The target is a thiamine-binding protein domain-containing protein from Actinomycetota.

Target sequence: MVGTMVLSAPQPKVRELCVLLRFLLKHKAGTMLHVEFTIEPFIEGSPGAHVTVAVAAVERFGLKVEFGPFGSSFSVTKEQLPEVIAELMRAAYGNGATYVSVDVGIE

Starting antibody Fv, numbered sequentially along each chain: VH: QVQLVQSGAEVKKPGASVKVSCKASGYTFLISHIHWVRQAPGQGLEWMGRIKISNGDTKYAPRLQDRVTMTRDTSTSTVYMELSSLRSEDTAVYYCARWFITGIDYWGQGTTVTVSS VL: DVVMTQSPLSLPVTLGQPASISCKSSQSLQQTNGLNNLNWFQQRPGQSPRRLIYWGSTRASGVPDRFSGSGSGTDFTLKISRVEAEDVGVYYCMQGFTFPLTFGQGTRLEIK

Folding the sequences together gives this model.
């Protein structure tokens, strides 16, 4: 019996099927949303508990937060978004936030 | 695919102003920031500032703050950067770059601005 | 302003050999969540910059796995495991941690 044929790339039909499968899996997992948020008061380089606890609350959902001098952001499914925002708000205002902004859009 | 397409090269005299455009396509423009970075001939990269597209908020590098203005037109998915009181030291390639989720990820093709007497 | 210092500024390399570029920041770039807001960009001759690495060590989409980033806090390294002809260009580190955003001076990689 002949052993495994060595291929450097998938055949054209296999590549088309892989593209379709990824598309279907993405739609099954739900729409991805981009979220940007800010929490006041904010001292650059010295974030208070209202910021650090709020970021930790978001990250407990398995999300990675990018933050810097212009705000913080993450990517989330439509299904998870409401609970993530609720925990973000609870953590921020429970720890001294005086203002929170949230921008959300479809990716 | 994400695209940032900038306006063409400009030649200006000292004391004039230049306005460079950057048209975005292939992504949700409204939830991004556009940064501007310039590069003098044979030199490194210098951050100039950024504009938040959703509300138009701007933040500029302190050295350029009194001469730079960034605006956007959400109906045309276009950002503009205007630099006034031009000097020969402002001769550079000017880039727009998208900030999305993980930072600056996509760059325009660059716009050459030459300031000469 | 956070100062980003790259070394070497000029890096001649033999094809197929490894290359290593250092970037040091004047203050820590580590966020409270442990991620480092340090980016690497490649600029090939006559082209716009292209992102290689973000968060200090995460490869951007479409970047070959011969590129890797490491380091934390103030000391970061970009490595190319086997240099190819297409790797010629200038490499920049950038911090996105604090205002204003700042770049290293650039490291010019050349084939010798």
């Amino acid at each position: 019996m002949v052993g495994t044929m060595v291929l450097s790339a998938p055949q054209p039909k296999v590549r088309e099927l892989c593209v379709l499968l990824r598309f279907l899996l993405k739609h099954k997992a739900g729409t991805m949303l981009h979220v940007e948020f800010t929490i006041e008061p904010f001292i650059e380089g010295s974030p208070g508990a209202h910021v650090t606890v709020a970021v930790a609350a978001v990250e407990r959902f398995g999300l990675k937060v990018e933050f810097g001098p212009f705000g913080s952001s993450f990517s989330v499914t439509k299904e998870q978004l409401p609970e993530v925002i609720a925990e973000l708000m609870r953590a921020a205002y429970g720890n001294g936030a005086t203002y929170v902004s949230v921008d959300v859009g479809i990716e | 695919q994400v695209q940032l397409v900038q306006s063409g090269a400009e030649v200006k005299k000292p004391g004039a102003s230049v306005k460079v455009s950057c048209k975005a396509s292939g992504y949700t423009f409204l939830i991004s920031h556009i940064h501007w970075v310039r590069q003098a001939p044979g030199q490194g990269l210098e951050w100039m500032g950024r504009i938040k597209i959703s509300n138009g908020d701007t933040k500029y590098a302190p050295r350029l703050q009194d001469r730079v203005t960034m605006t956007r037109d959400t109906s045309t998915s276009t950002v503009y950067m205007e630099l006034s009181s031009l000097r020969s030291e402002d001769t550079a390639v000017y880039y727009c770059a998208r900030w999305f989720i993980t930072g600056i990820d996509y760059w325009g093709q660059g716009t050459t601005v030459t300031v000469s007497s | 302003d956070v100062v980003m210092t790259q070394s070497p500024l000029s890096l001649p390399v033999t094809l197929g050999q490894p290359a290593s570029i250092s970037c040091k920041s004047s203050q820590s770039l580590q966020q409270t969540n442990g991620l480092n807001n340090l980016n690497w960009f490649q600029q090939r001759p006559g082209q716009s910059p292209r992102r290689l690495i973000y968060w200090g060590s995460t490869r951007a989409s479409g970047v070959p796995d011969r590129f890797s980033g490491s380091g934390s806090g103030t000391d970061f390294t970009l490595k190319i495991s086997r240099v190819e002809a297409e790797d010629v260009g200038v490499y920049y580190c950038m911090q996105g941690f604090t205002f204003p955003l700042t770049f290293g001076q650039g490291t010019r990689l050349e084939i010798k």

All structures and changes in binding were computed, and none was measured.

## Mutant 1: light T98Q

Light T98Q, in CDR-L3, ranked about the same as the starting sequence. The threonine had rested against target E44 and hydrogen-bonded to it, whereas glutamine only grazed target E44 and P69. That bond apparently contributed little, and the starting design remained the parent sequence.

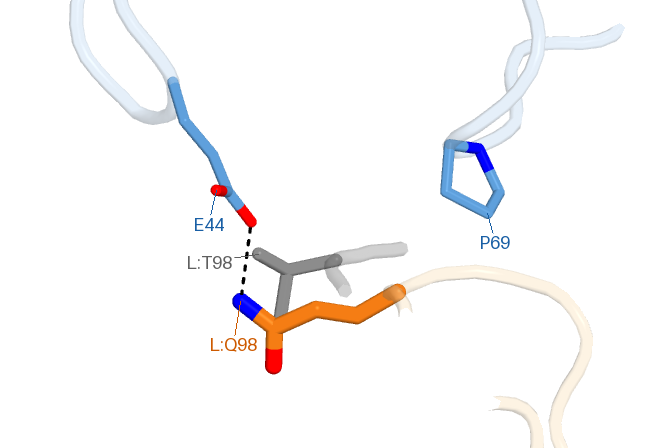
Light T98Q beside target E44 and P69, with the old side chain in gray, the new one in orange and target residues in blue. Here and below, any dashes link polar atoms that lie close in one sampled model; only those that persist from model to model count as bonds in the text.

## Mutant 2: heavy I101K

Heavy I101K, in CDR-H3, had a large positive predicted effect. Isoleucine had lain against target H34 and E107, with a backbone hydrogen bond to target S73. Lysine instead formed a salt bridge with target E107 and a hydrogen bond to target S75. A positive charge probably suited this acidic, polar patch better than a hydrocarbon, enough to outweigh the loss of hydrogen bonds from light N33 and N37 to the target backbone. This mutant became the parent sequence.

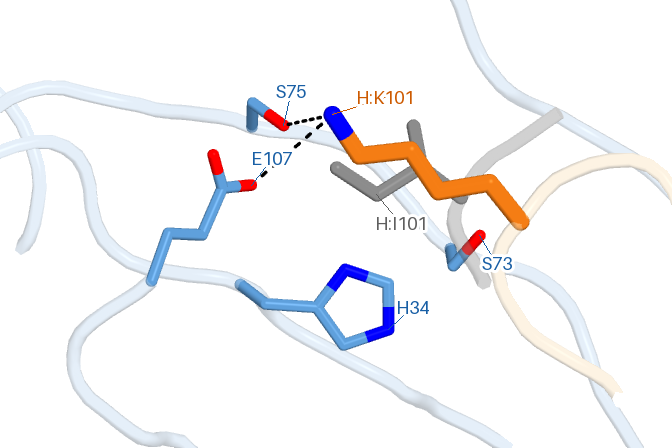
Heavy I101K with target H34, S73, S75 and E107.

## Mutant 3: heavy S54R/light N33F

Heavy S54R/light N33F was far less likely to bind, by the model, and was dropped. In CDR-H2, serine's hydrogen bond to target D103 gave way to simple contact by arginine, with no salt bridge despite the opposite charges. In CDR-L1, phenylalanine kept the contact with target F67 and added target V55. Either the lost bond or the added bulk could have been responsible, as neither mutation was tried alone.

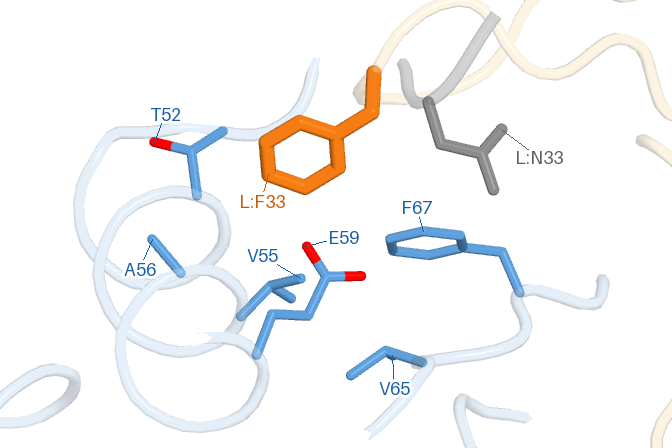
Light N33F with target T52, V55, A56, E59, V65 and F67.

## Mutant 4: heavy H33W/light G96M

Heavy H33W/light G96M ranked far worse than the parent sequence. Tryptophan in CDR-H1 preserved the histidine's hydrogen bond to target E36 and also reached target F70, while heavy W99 lost its own contact with that ring. Methionine in CDR-L3, like the glycine before it, hardly met the target. The larger side chains may have crowded the region around target F70, though their effects could not be separated. Neither was kept.

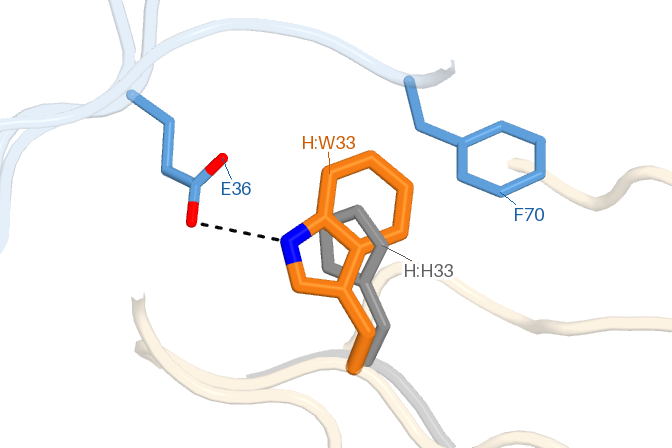
Heavy H33W with target E36 and F70.

## Mutant 5: heavy K52N/light N33W

For heavy K52N/light N33W, the predicted effect was strongly negative, and the parent sequence stayed unchanged. The CDR-H2 lysine had formed salt bridges with target E36 and D103, but asparagine only brushed the former. Tryptophan in CDR-L1 added target V55 to the existing contact with target F67, and light T98 lost its hydrogen bond to target E44. Removing the charge between the carboxylates was a plausible cause, although the tryptophan may have contributed.

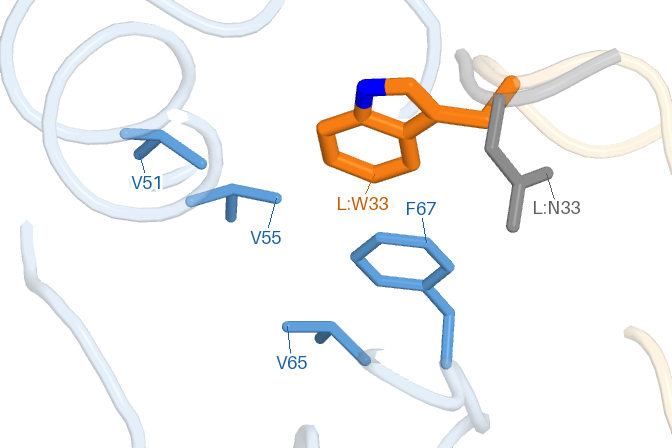
Light N33W with target V51, V55, V65 and F67.

## Mutant 6: heavy H33E/light F97W

Heavy H33E/light F97W ranked much worse and was set aside. Where histidine had hydrogen-bonded to target E36, glutamate placed a negative charge beside another, which was probably repulsive. In CDR-L3, tryptophan gave up the phenylalanine's contact with target E44 and only skimmed target F67 and P69. Contacts around target F70 also shifted, with heavy W99 and light L101 leaving and light F99 arriving, so repulsion may have been only part of the cost.

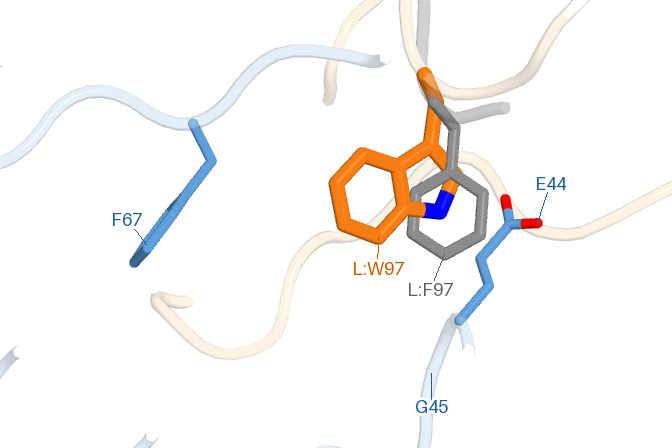
Light F97W with target E44, G45 and F67.

## Mutant 7: light T98Q

Light T98Q, this time on the parent sequence carrying heavy I101K, had an essentially neutral predicted effect. Glutamine lay against target E44 without the threonine's hydrogen bond. As in the first mutant, that bond seemed dispensable, and threonine was retained.

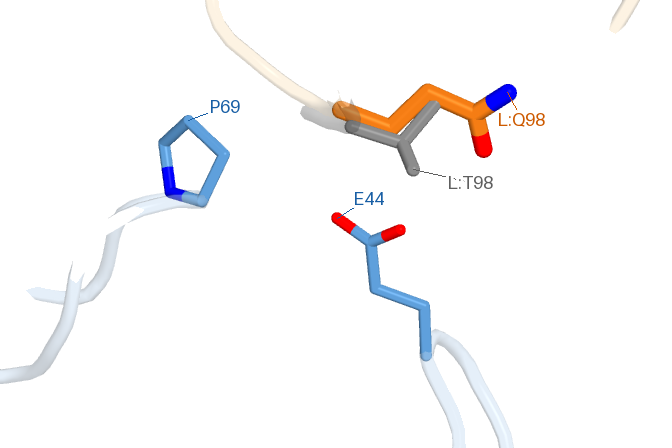
Light T98Q with target E44 and P69.

## Mutant 8: heavy F100R

Heavy F100R, in CDR-H3, left the antibody less likely to bind, by the model. Phenylalanine had sat against target H34, whereas arginine lay along target E107 without forming a salt bridge. Heavy K52 also lost its salt bridge to target E36, and heavy K101 its hydrogen bond to target S75. The aromatic ring may have helped position these other contacts as well as making its own, and it was kept.

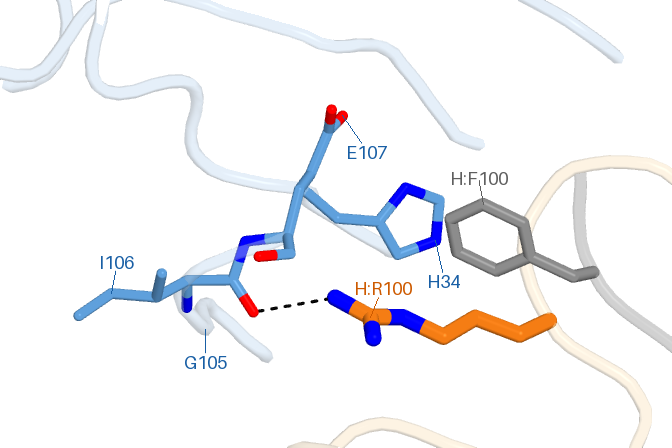
Heavy F100R with target H34, G105, I106 and E107.

## Mutant 9: heavy K52T

Heavy K52T ranked worse and was not carried forward. The short, neutral threonine lost the salt bridges to target E36 and D103 and made only glancing contact with target F70, around which several antibody residues rearranged. This single mutation supported the inference from mutant 5 that the acidic pair favored a long, positive side chain.

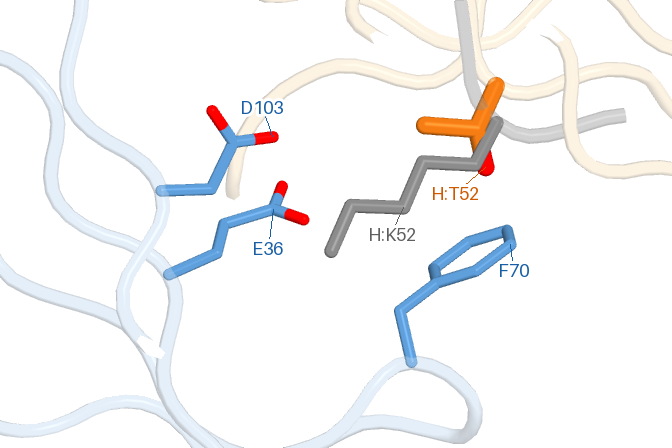
Heavy K52T with target E36, F70 and D103.

## Mutant 10: light T32S

With light T32S, in CDR-L1, the antibody was about as likely to bind as before, by the model. Threonine had leaned on target P47, while the smaller serine scarcely reached target P47 and F67. The threonine's methyl group therefore seemed to add little. The parent sequence was unchanged.

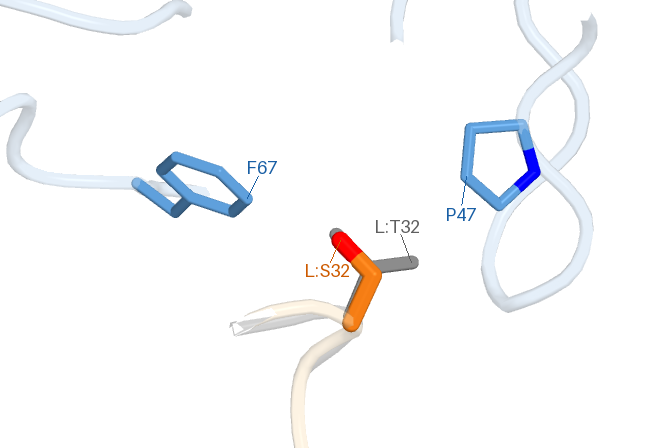
Light T32S with target P47 and F67.

## Mutant 11: light T32F/G96D

The predicted effect of light T32F/G96D was positive. Where threonine had contacted only target P47, phenylalanine spread across target P47, T52, V55 and F67, a largely hydrophobic patch suited to an aromatic ring. Aspartate in CDR-L3 made only faint contact with target G68 and P69. Light N37 regained its hydrogen bond to the backbone of target F67, while heavy W99 left target F70. The phenylalanine looked the likelier contributor, but no mutant isolated it. Both mutations entered the parent sequence.

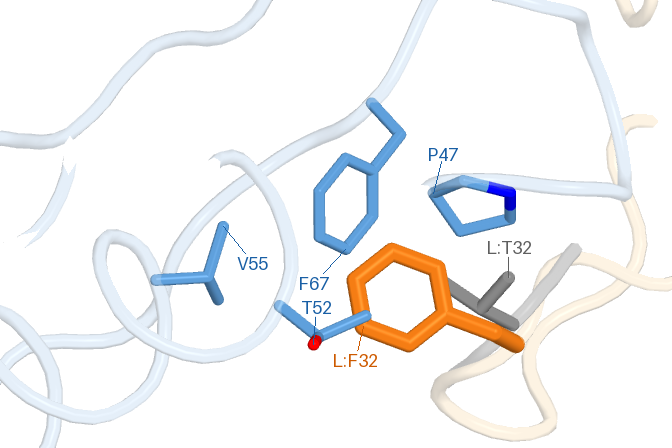
Light T32F with target P47, T52, V55 and F67.

## Mutant 12: heavy I31T/F100K

Heavy I31T/F100K ranked worse than the new parent sequence and was discarded. In CDR-H1, isoleucine had covered target H34, G105 and E107; threonine contacted target G105 and I106 and hydrogen-bonded to the latter's backbone. Lysine in CDR-H3 lost the phenylalanine's contact with target H34 and only grazed target E107. Heavy K101 again lost its bond to target S75. The result resembled that of heavy F100R and suggested that covering target H34 mattered, though either mutation could have carried the cost.

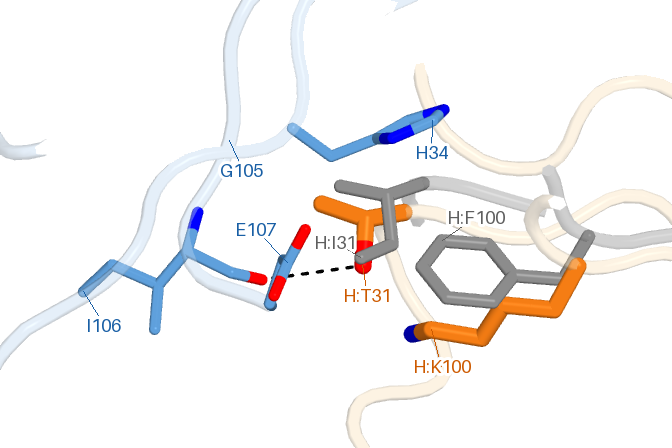
Heavy I31T/F100K with target H34, G105, I106 and E107.

## Mutant 13: light L35D

Light L35D, in CDR-L1, made the antibody more likely to bind, by the model. Leucine had hardly engaged target K64, whereas aspartate formed a salt bridge with it. Heavy W99 also gained contact with target G68. The benefit probably came from giving the target lysine an oppositely charged partner in place of a little-used hydrophobic group. The mutation was added to the parent sequence.

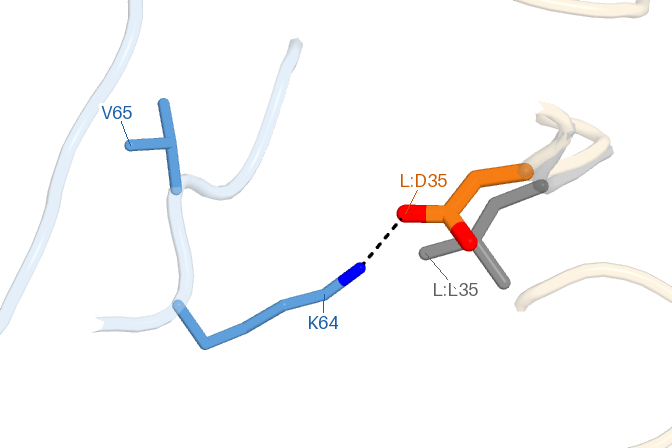
Light L35D with target K64 and V65.

## Mutant 14: heavy W99Q/light F97I

Heavy W99Q/light F97I had a large negative predicted effect and was not kept. The CDR-H3 tryptophan had lain over target G68 and P69, while glutamine merely brushed target F70. Light position 97 was marginal to the interface with either side chain. Heavy K101, whose salt bridge in this parent sequence was with target E66, switched to target E107, and light L101 lost target F70. Losing the broad ring against the target loop was a likely cause, but it was not tested separately.

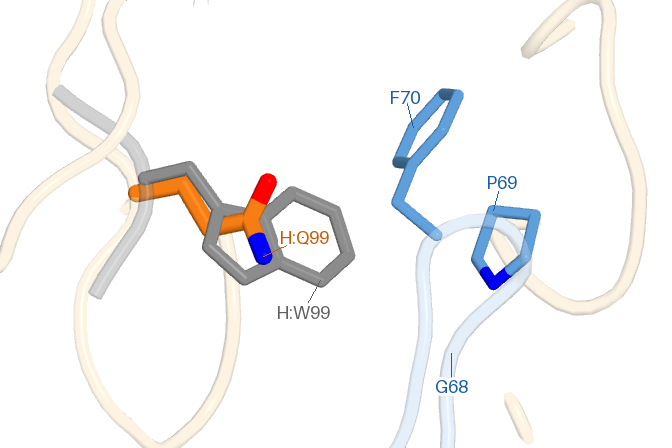
Heavy W99Q with target G68, P69 and F70.

## Mutant 15: heavy R50Y/light D35G

Heavy R50Y/light D35G ranked far worse, so the parent sequence stood. Arginine in CDR-H2 had pressed against target F70, but tyrosine scarcely met it, and heavy W47 and K59 lost contact with the ring as heavy H33 and W99 gained it. Glycine removed the light chain's salt bridge to target K64. The missing charge pair and the rearrangement around target F70 may both have contributed.

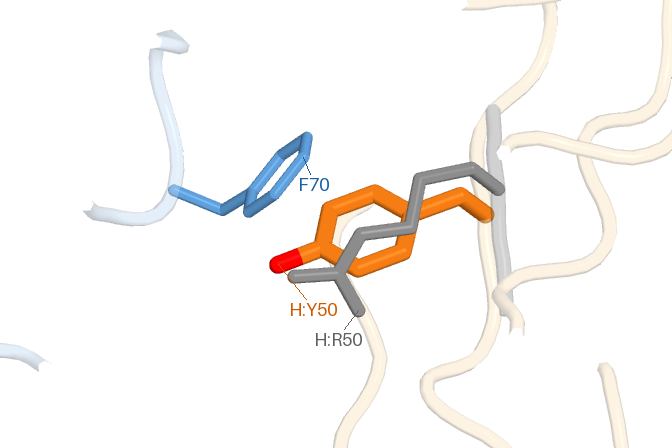
Heavy R50Y with target F70.

## Mutant 16: light N37S

Light N37S, in CDR-L1, ranked about level with the parent sequence. Asparagine had hydrogen-bonded to the backbone of target F67, while serine made no lasting contact with the target. The contacts did not explain why losing this bond cost so little. Asparagine was retained.

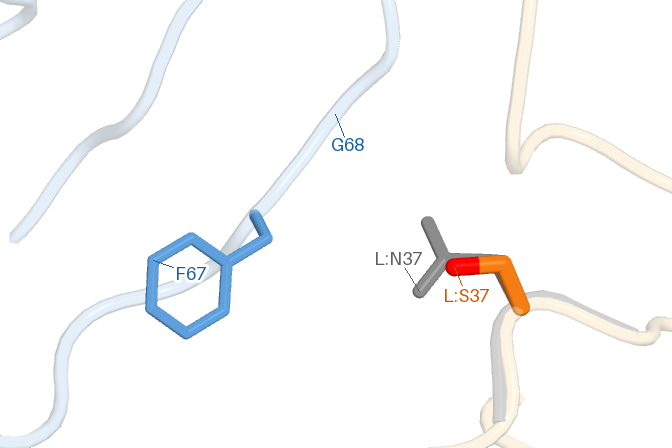
Light N37S with target F67 and G68.

## Final design

The best design carried heavy I101K and light T32F/L35D/G96D. It ranked far better than the starting sequence, and its interface was predicted with confidence.

Final sequence: VH: QVQLVQSGAEVKKPGASVKVSCKASGYTFLISHIHWVRQAPGQGLEWMGRIKISNGDTKYAPRLQDRVTMTRDTSTSTVYMELSSLRSEDTAVYYCARWFKTGIDYWGQGTTVTVSS VL: DVVMTQSPLSLPVTLGQPASISCKSSQSLQQFNGDNNLNWFQQRPGQSPRRLIYWGSTRASGVPDRFSGSGSGTDFTLKISRVEAEDVGVYYCMQDFTFPLTFGQGTRLEIK

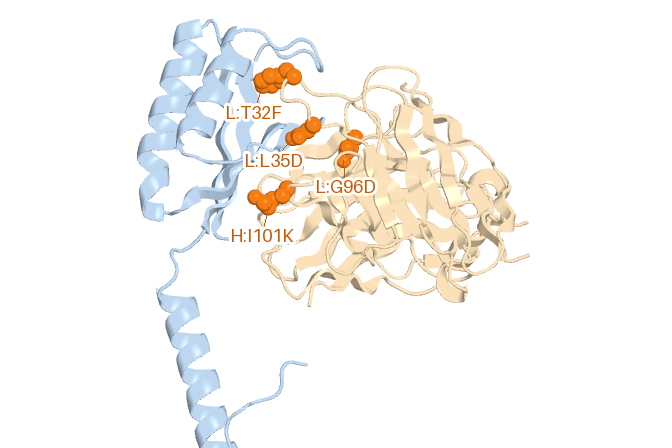
The whole final complex, with the target in pale blue, the antibody in pale orange and the side chains of heavy I101K and light T32F/L35D/G96D as orange spheres.

## What the target wants from a binder

The predictions most clearly favored matched charges, each supported by a single mutation: lysine at heavy 101 near target S75 and either E66 or E107, lysine at heavy 52 between target E36 and D103, and aspartate at light 35 facing target K64.

They also favored aromatic side chains, with heavy F100 against target H34 and, on the evidence of paired mutations, heavy W99 over target G68 and P69 and light F32 on target P47, T52, V55 and F67. The best design surrounded target F70 with heavy W47, R50 and K59 and light F99 and L101. It also kept heavy I31 against target H34, and hydrogen bonds from heavy H33 to target E36 and from heavy S54 to target D103.

By the model, the changes to avoid were a short, neutral residue at heavy 52 and a positive one at heavy 100, where a nearby target acid did not guarantee a salt bridge. An acid at heavy 33, tyrosine at heavy 50, and extra bulk at heavy 33, heavy 54 or light 33 appeared only in much worse double mutants, so they warrant caution without individual blame. Modest polar swaps at light 37 and 98 made little predicted difference.